Researcher: An exposed loop phenylalanine marks this site on RlpA, a probable bacterial endolytic peptidoglycan transglycosylase.

The target sequence is: MPQNQSAQQGASTKPEQPGTVLRGKASYYGDEFHGRKTANGEIYDRSKISAAHKTLPFGTIVRVRNLNNNKEIIVRINDRGPFVAGRVIDLSYAAARELDMLRDGVVDVEVTVLE

The starting minibinder, of 94 residues, is: EEYLEGLSEDEREFVRFLKENILGGNIEEPSERIREQARRLLNDPEFADRIISAIFYVFWADRGLPPPEEEREGFREFLLEMIREKLEELEAQQ

A model of the two together, with the target as the first chain:
Amino acid sequence: MPQNQSAQQGASTKPEQPGTVLRGKASYYGDEFHGRKTANGEIYDRSKISAAHKTLPFGTIVRVRNLNNNKEIIVRINDRGPFVAGRVIDLSYAAARELDMLRDGVVDVEVTVLE
Amino acid sequence: EEYLEGLSEDEREFVRFLKENILGGNIEEPSERIREQARRLLNDPEFADRIISAIFYVFWADRGLPPPEEEREGFREFLLEMIREKLEELEAQQ
Repeated sequence: MPQNQSAQQGASTKPEQPGTVLRGKASYYGDEFHGRKTANGEIYDRSKISAAHKTLPFGTIVRVRNLNNNKEIIVRINDRGPFVAGRVIDLSYAAARELDMLRDGVVDVEVTVLE
Repeated sequence: EEYLEGLSEDEREFVRFLKENILGGNIEEPSERIREQARRLLNDPEFADRIISAIFYVFWADRGLPPPEEEREGFREFLLEMIREKLEELEAQQ
């Protein structure tokens, strides 16, 4: 049986191309963040749509789909993090409300880079 | 700032560079001294621990929040990966 050549997948960064799909857990900001600076220097406003990602360039537009209910939202990346295994994105409170995830707290999502 | 106590002037410059360029989205060409410090960070665990802890605390202090300790290890892994990738890119250009 031939051995699969896959043991050493590249750990290098991949281009952030439109259509790239990332999967993982999403959570949302706690209230203590309201009024604080994000990593790109903007002010986090819980009533506005925004998100954090570890590496996507600031300004990247992504579509986030809540895999529990298939609701989607389009968000702009303006912050860094989360730095927790398995979490791919943290959403503003307003974004999480639109995805109907406030009660769940943490949901599985599909994140699609749009531009 | 108390998170920067114990760092030399060169080390504080390195912390500022990493915070502004890896976390903050600025694009600034690293000087040779910055590149040397990045190489040392990848090869000297004690140096890495000092620098990464400083950046972790400063990142959250700028936001006025206590650092979330549960994110420390993921932050360390993230920063080491970004620095290694950046150095590889720069060395491939030489």

How do they meet?

Modeller: All the structures and binding effects I describe are computed predictions, not laboratory measurements. The binder's fourth helix lies against that phenylalanine, Phe83, and target Lys54 and Thr55. Its third helix and the following loop reach target Phe33, Lys37 and Asp79. Each mutant is compared with the parent sequence, the best design so far.

Researcher: Does L65S improve or worsen binding?

Modeller: It worsens predicted binding. Binder Leu65, in that loop, rests against target Glu32, Phe33 and Arg36. Serine only grazes Phe33, and is probably too small to cover this patch.

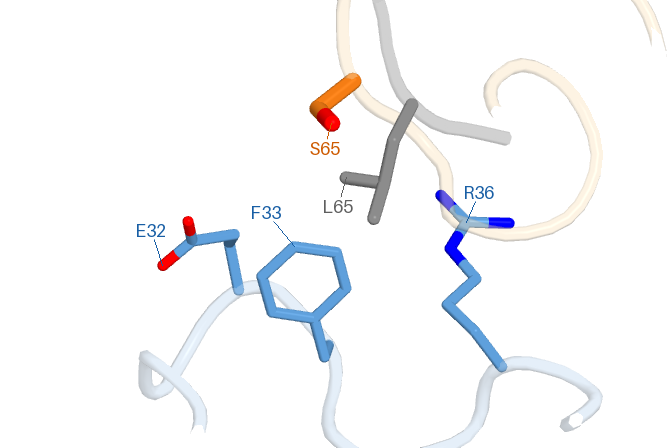
L65S near target Glu32, Phe33 and Arg36, with the old side chain gray, the new one orange and target residues blue. In every panel, a dashed line is a polar contact in that particular model; the text follows the consensus of the predictions, so the two can differ.

Researcher: Is E71Y bad news for binding?

Modeller: Yes, modelled binding suffers. Glu71, in the binder's fourth helix, hydrogen-bonds to the backbone of target Phe83. Tyrosine gives that up while reaching target Pro82 and bonding to Asp90, apparently a poor exchange.

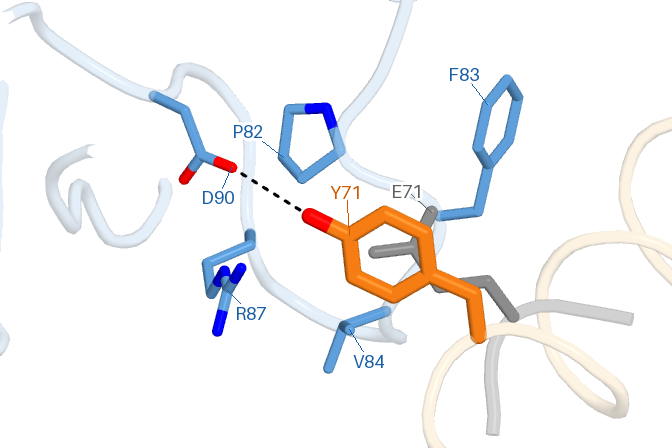
E71Y beside target Pro82, Phe83, Val84 and Asp90.

Researcher: Does W60Y with G64R leave binding intact?

Modeller: No, the pair is predicted to impair it. The binder's third-helix Trp60 leans on target Phe33, whereas tyrosine merely brushes Phe83. Arginine in the loop, like glycine, hardly meets target Arg36. Lost aromatic packing is a plausible cause, but the edits aren't separated.

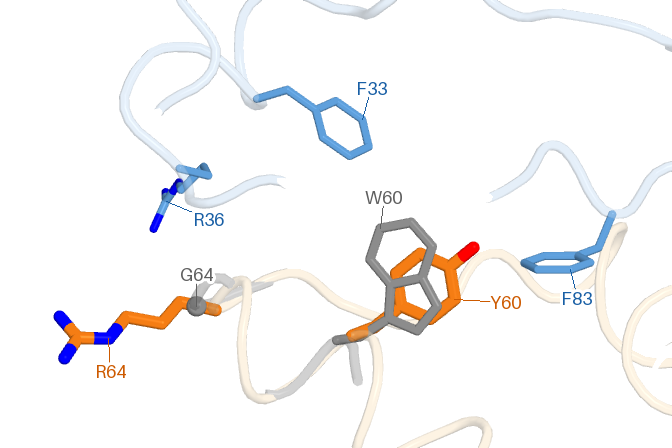
W60Y and G64R with target Phe33, Arg36 and Phe83.

Researcher: Does L23W with W60I leave binding unchanged?

Modeller: No, computed binding falls steeply, and the binder shifts. Position 23, in its first helix, remains marginal to the interface, while Ile60 loses target Phe33. Binder contacts with target Ala39 and Lys37 go too. Either edit could be responsible.

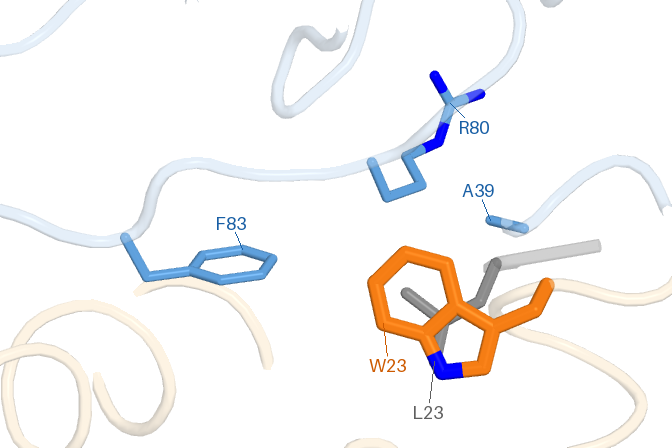
L23W near target Ala39, Arg80 and Phe83.

Researcher: Should L65E be avoided?

Modeller: Yes, expected binding drops. The new glutamate sits near target Glu32, where like charges probably repel, and loses leucine's contacts with Phe33 and Arg36. Together with serine, it suggests this position needs a hydrophobic side chain.

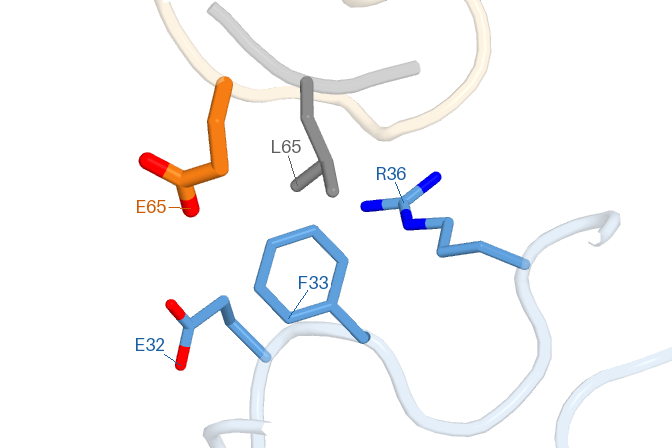
L65E beside target Glu32, Phe33 and Arg36.

Researcher: Is R63S with E71I affinity-enhancing, affinity-reducing or neutral?

Modeller: Strongly affinity-reducing, by prediction. Binder Arg63, in the third helix, forms a salt bridge with target Asp79 and bonds to the Lys37 backbone. Serine lacks its charge and reach, and isoleucine cannot make Glu71's hydrogen bond. The mutant can't be placed reliably, so its contacts are unknown.

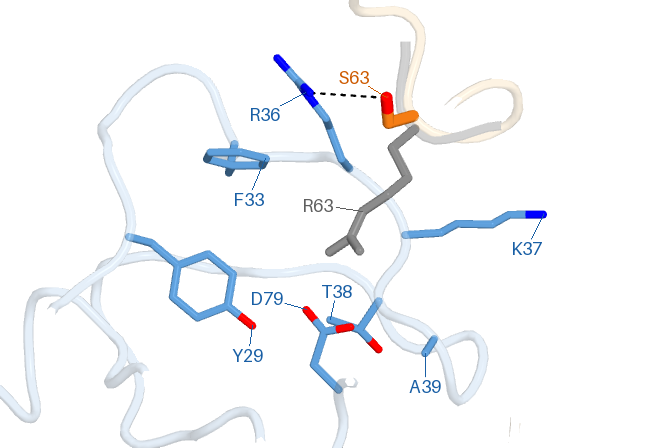
R63S with target residues including Lys37 and Asp79.

Researcher: Can you tell me whether G25V improves or worsens binding to the target?

Modeller: Neither; the prediction looks neutral. This binder loop glycine skims target Phe58. Valine settles against Phe58 and Asn40 without evident benefit, and isn't kept.

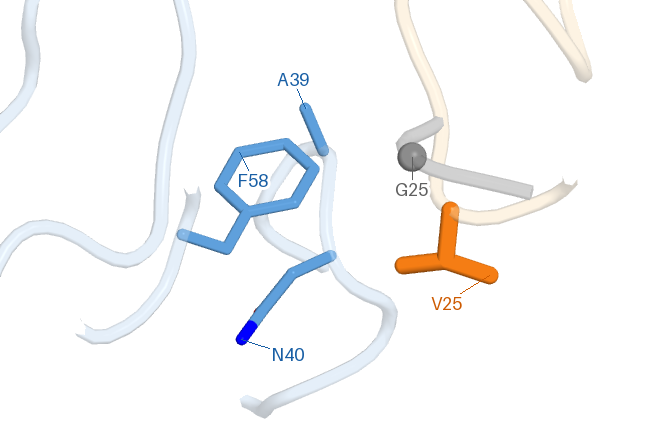
G25V near target Ala39, Asn40 and Phe58.

Researcher: Is F78M bad news?

Modeller: Yes, predicted binding suffers. Phe78, in the binder's fourth helix, spans target Lys54, Thr55 and Phe83. Methionine loses Thr55, and a flexible chain may fill this space less well than a flat ring.

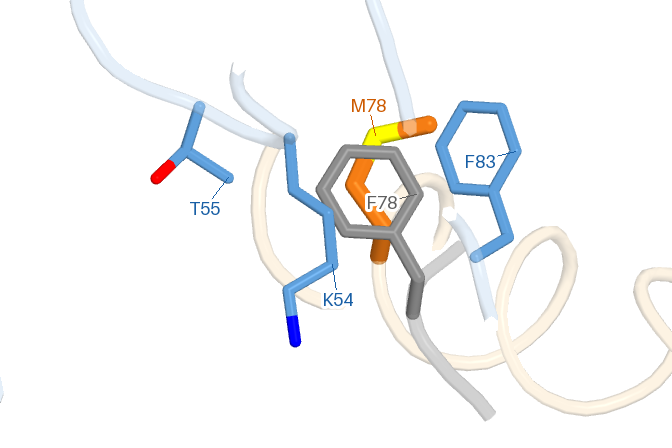
F78M against target Lys54, Thr55 and Phe83.

Researcher: Does binding stay intact with F78K and E85K?

Modeller: No, it is severely impaired in the model. Binder Lys78 keeps the same neighbours but brings positive charge beside target Lys54. Further along the helix, Lys85 loses glutamate's contacts with target Ser12 and Thr13. Both may contribute.

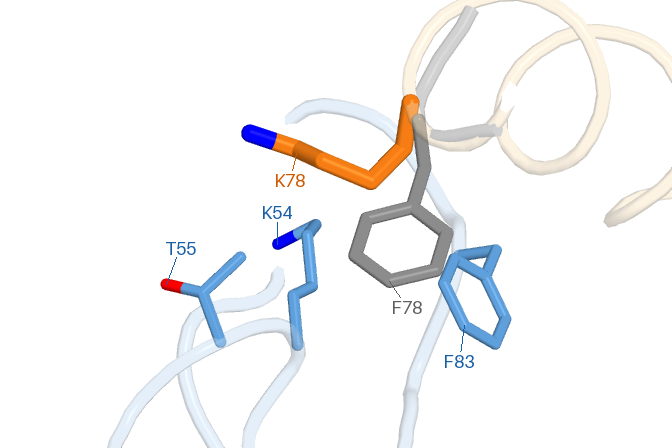
F78K near target Lys54, Thr55 and Phe83, with the old binder laid onto the new pose.

Researcher: Is binding unchanged by F59P?

Modeller: No, predicted binding goes down sharply. Binder Phe59 touches target Ala39, while proline makes no lasting contact. Lacking a backbone amide hydrogen, proline may also disrupt the third helix.

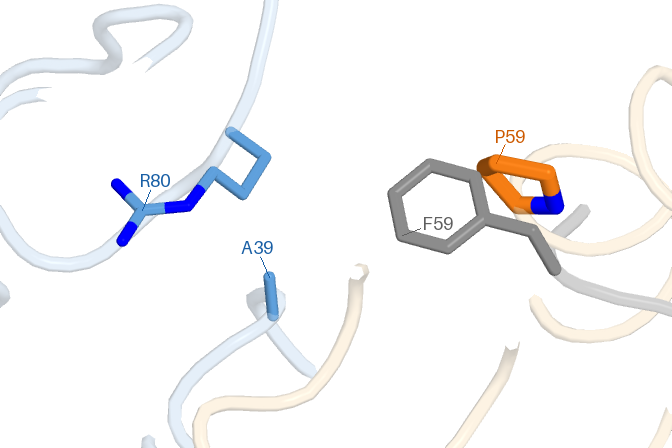
F59P near target Ala39 and Arg80.

Researcher: Should E71I alone be avoided?

Modeller: Yes, modelled binding drops. Isoleucine still meets target Phe83 and Val84 but, like tyrosine, loses the backbone hydrogen bond. The drop is larger alongside R63S, which implies that binder position 63 matters too.

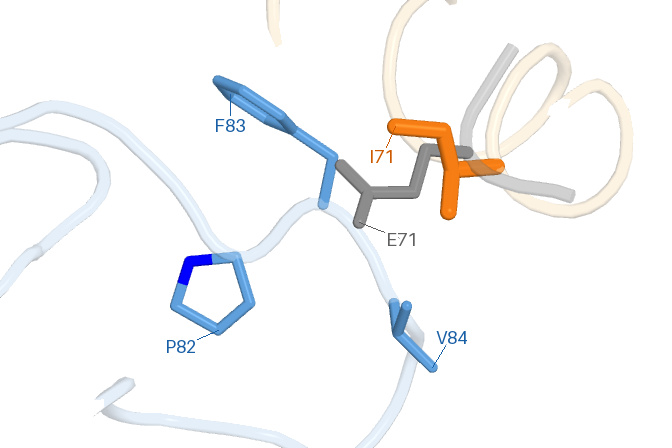
E71I beside target Pro82, Phe83 and Val84.

Researcher: How would you classify R63K?

Modeller: As affinity-enhancing in the prediction, so this becomes the parent sequence. Lysine preserves the links to target Asp79 and Lys37. Binder Phe59 trades target Ala39 for Phe83, and the binder's Gly64 backbone bonds to target Arg36. The smaller charged group may let its neighbours settle better.

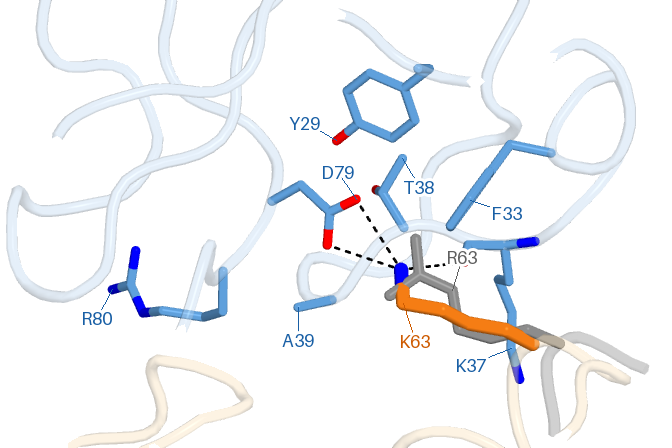
R63K among target residues including Phe33, Lys37 and Asp79.

Researcher: Does G74A with F78W improve or worsen binding?

Modeller: It worsens computed binding. In the binder's fourth helix, Ala74 only skims target Phe83, Val84 and Ala85, and Trp78 keeps phenylalanine's partners. Binder Glu71 loses its hydrogen bond, perhaps through crowding, though neither edit can be singled out.

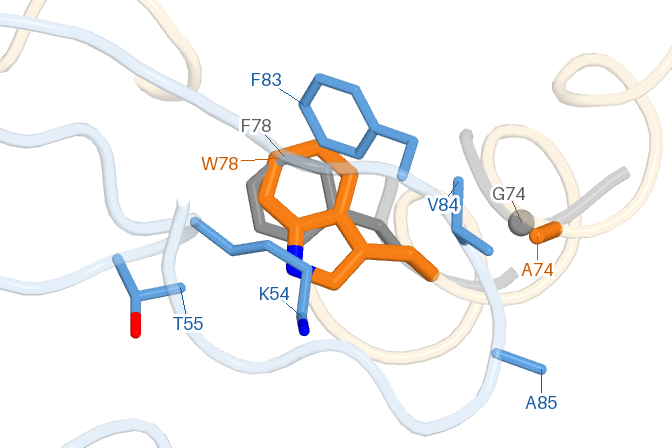
F78W and G74A with target Lys54, Thr55, Phe83, Val84 and Ala85.

Researcher: Is F59W bad news for the interface?

Modeller: Yes, binding is expected to suffer. Binder Phe59 now lies against target Arg80 and Phe83, and tryptophan swaps Phe83 for Ala39. Hydrogen bonds from binder Gly64 and Glu71 vanish, suggesting the larger ring disturbs the fit.

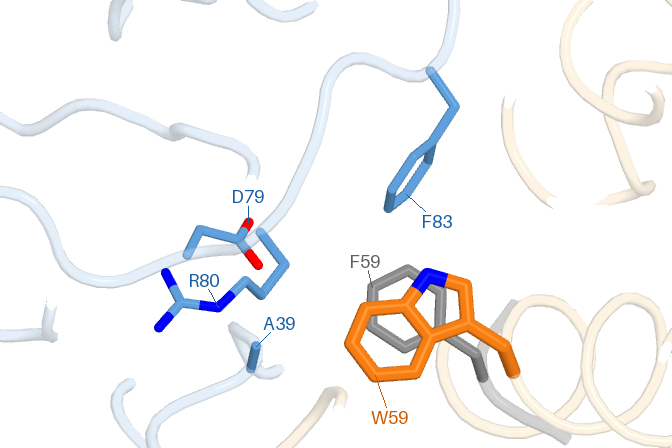
F59W near target Ala39, Asp79, Arg80 and Phe83.

Researcher: Does D62E leave binding intact?

Modeller: Yes, and it improves predicted binding, so it joins the parent sequence. Both acids at this third-helix position make only glancing contact with target Lys37, so the contacts don't explain the gain.

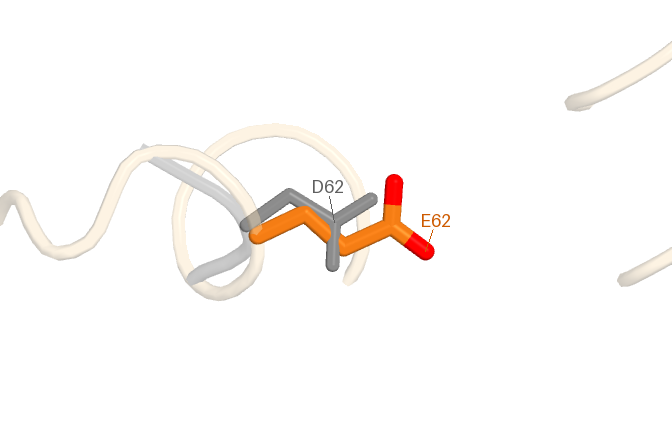
D62E, with no target residue close enough to draw.

Researcher: Does S53E with G74F leave binding unchanged?

Modeller: No, modelled binding goes up, and both are carried forward. Where binder Gly74 scarcely reaches target Phe83, phenylalanine nestles among Lys54, Phe83, Val84 and Ala85. That added burial is a plausible cause. Third-helix position 53 makes no lasting contact with the target, but its contribution can't be excluded.

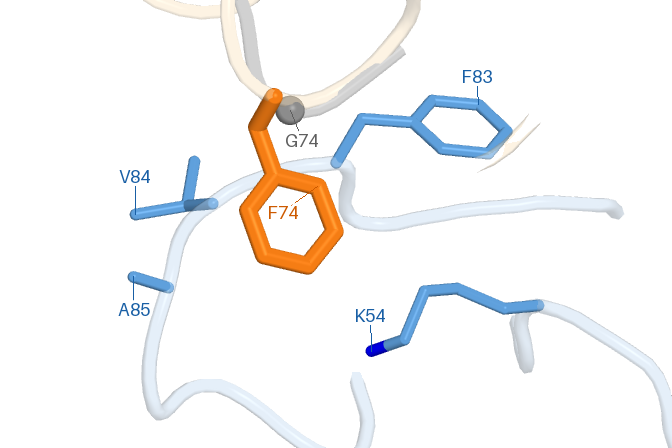
G74F among target Lys54, Phe83, Val84 and Ala85.

Researcher: Should F75A be avoided?

Modeller: Yes, predicted binding drops heavily. Both residues touch target Phe83 from the fourth helix, but alanine offers much less surface. The ring may also support the binder's own fold.

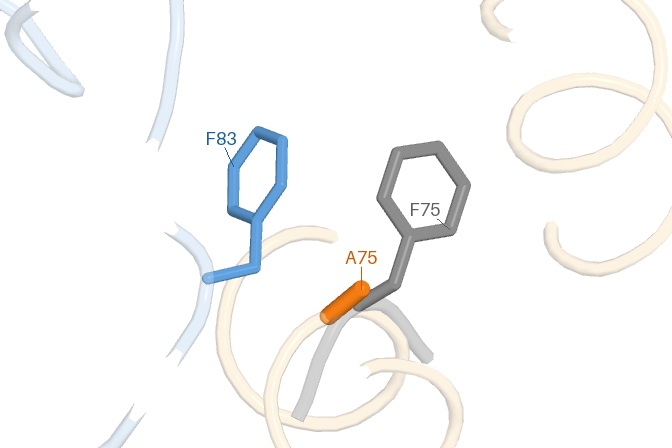
F75A beside target Phe83.

Researcher: Is K86M enhancing, reducing or neutral?

Modeller: It reduces computed affinity. Neither residue holds the target from this fourth-helix position. Binder Leu23 loses a contact with target Phe83, but why is unclear.

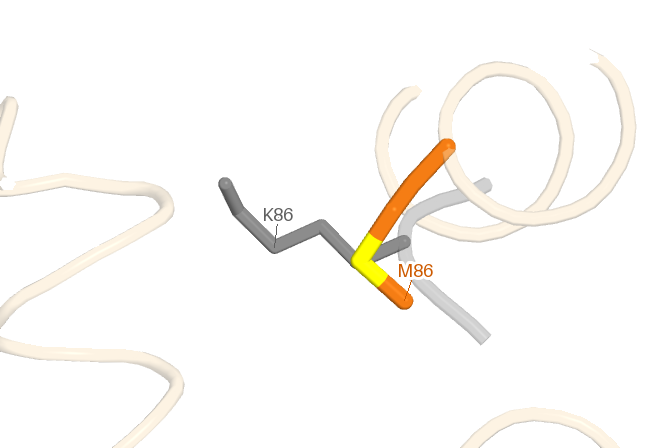
K86M, with no target residue near enough to show.

Researcher: Which design comes out best?

Modeller: The one carrying S53E, D62E, R63K and G74F. It is predicted to bind far better than the start, with a confidently modelled interface.

Its sequence is: EEYLEGLSEDEREFVRFLKENILGGNIEEPSERIREQARRLLNDPEFADRIIEAIFYVFWAEKGLPPPEEEREFFREFLLEMIREKLEELEAQQ

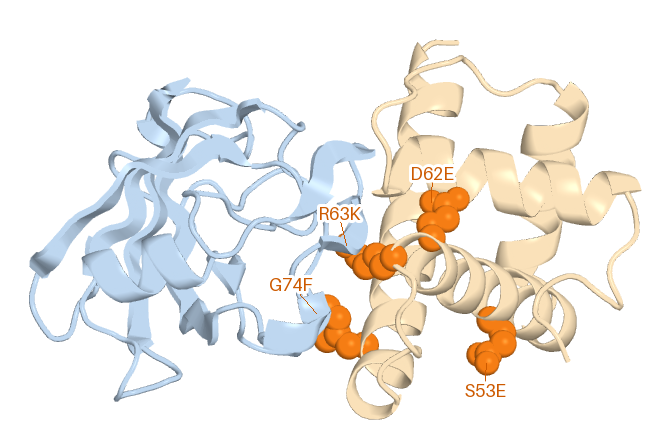
The final complex, with the target pale blue, the binder pale orange and side chains that differ from the start as orange spheres.

Researcher: What does this target want from a binder?

Modeller: The predictions favor surrounding target Phe83 with phenylalanines at binder positions 59, 74, 75 and 78, helped by Leu23. They favor binder Trp60 and Leu65 over target Phe33, and lysine at 63 to reach target Asp79 and the Lys37 backbone. Glutamate is preferred at binder position 62, for unclear reasons, and at 71, although its hydrogen bond is absent from the final complex.

They argue against shrinking those hydrophobic side chains, enlarging Phe59 to tryptophan, putting proline in the third helix, and placing like charges beside target Glu32 or, less certainly, Lys54.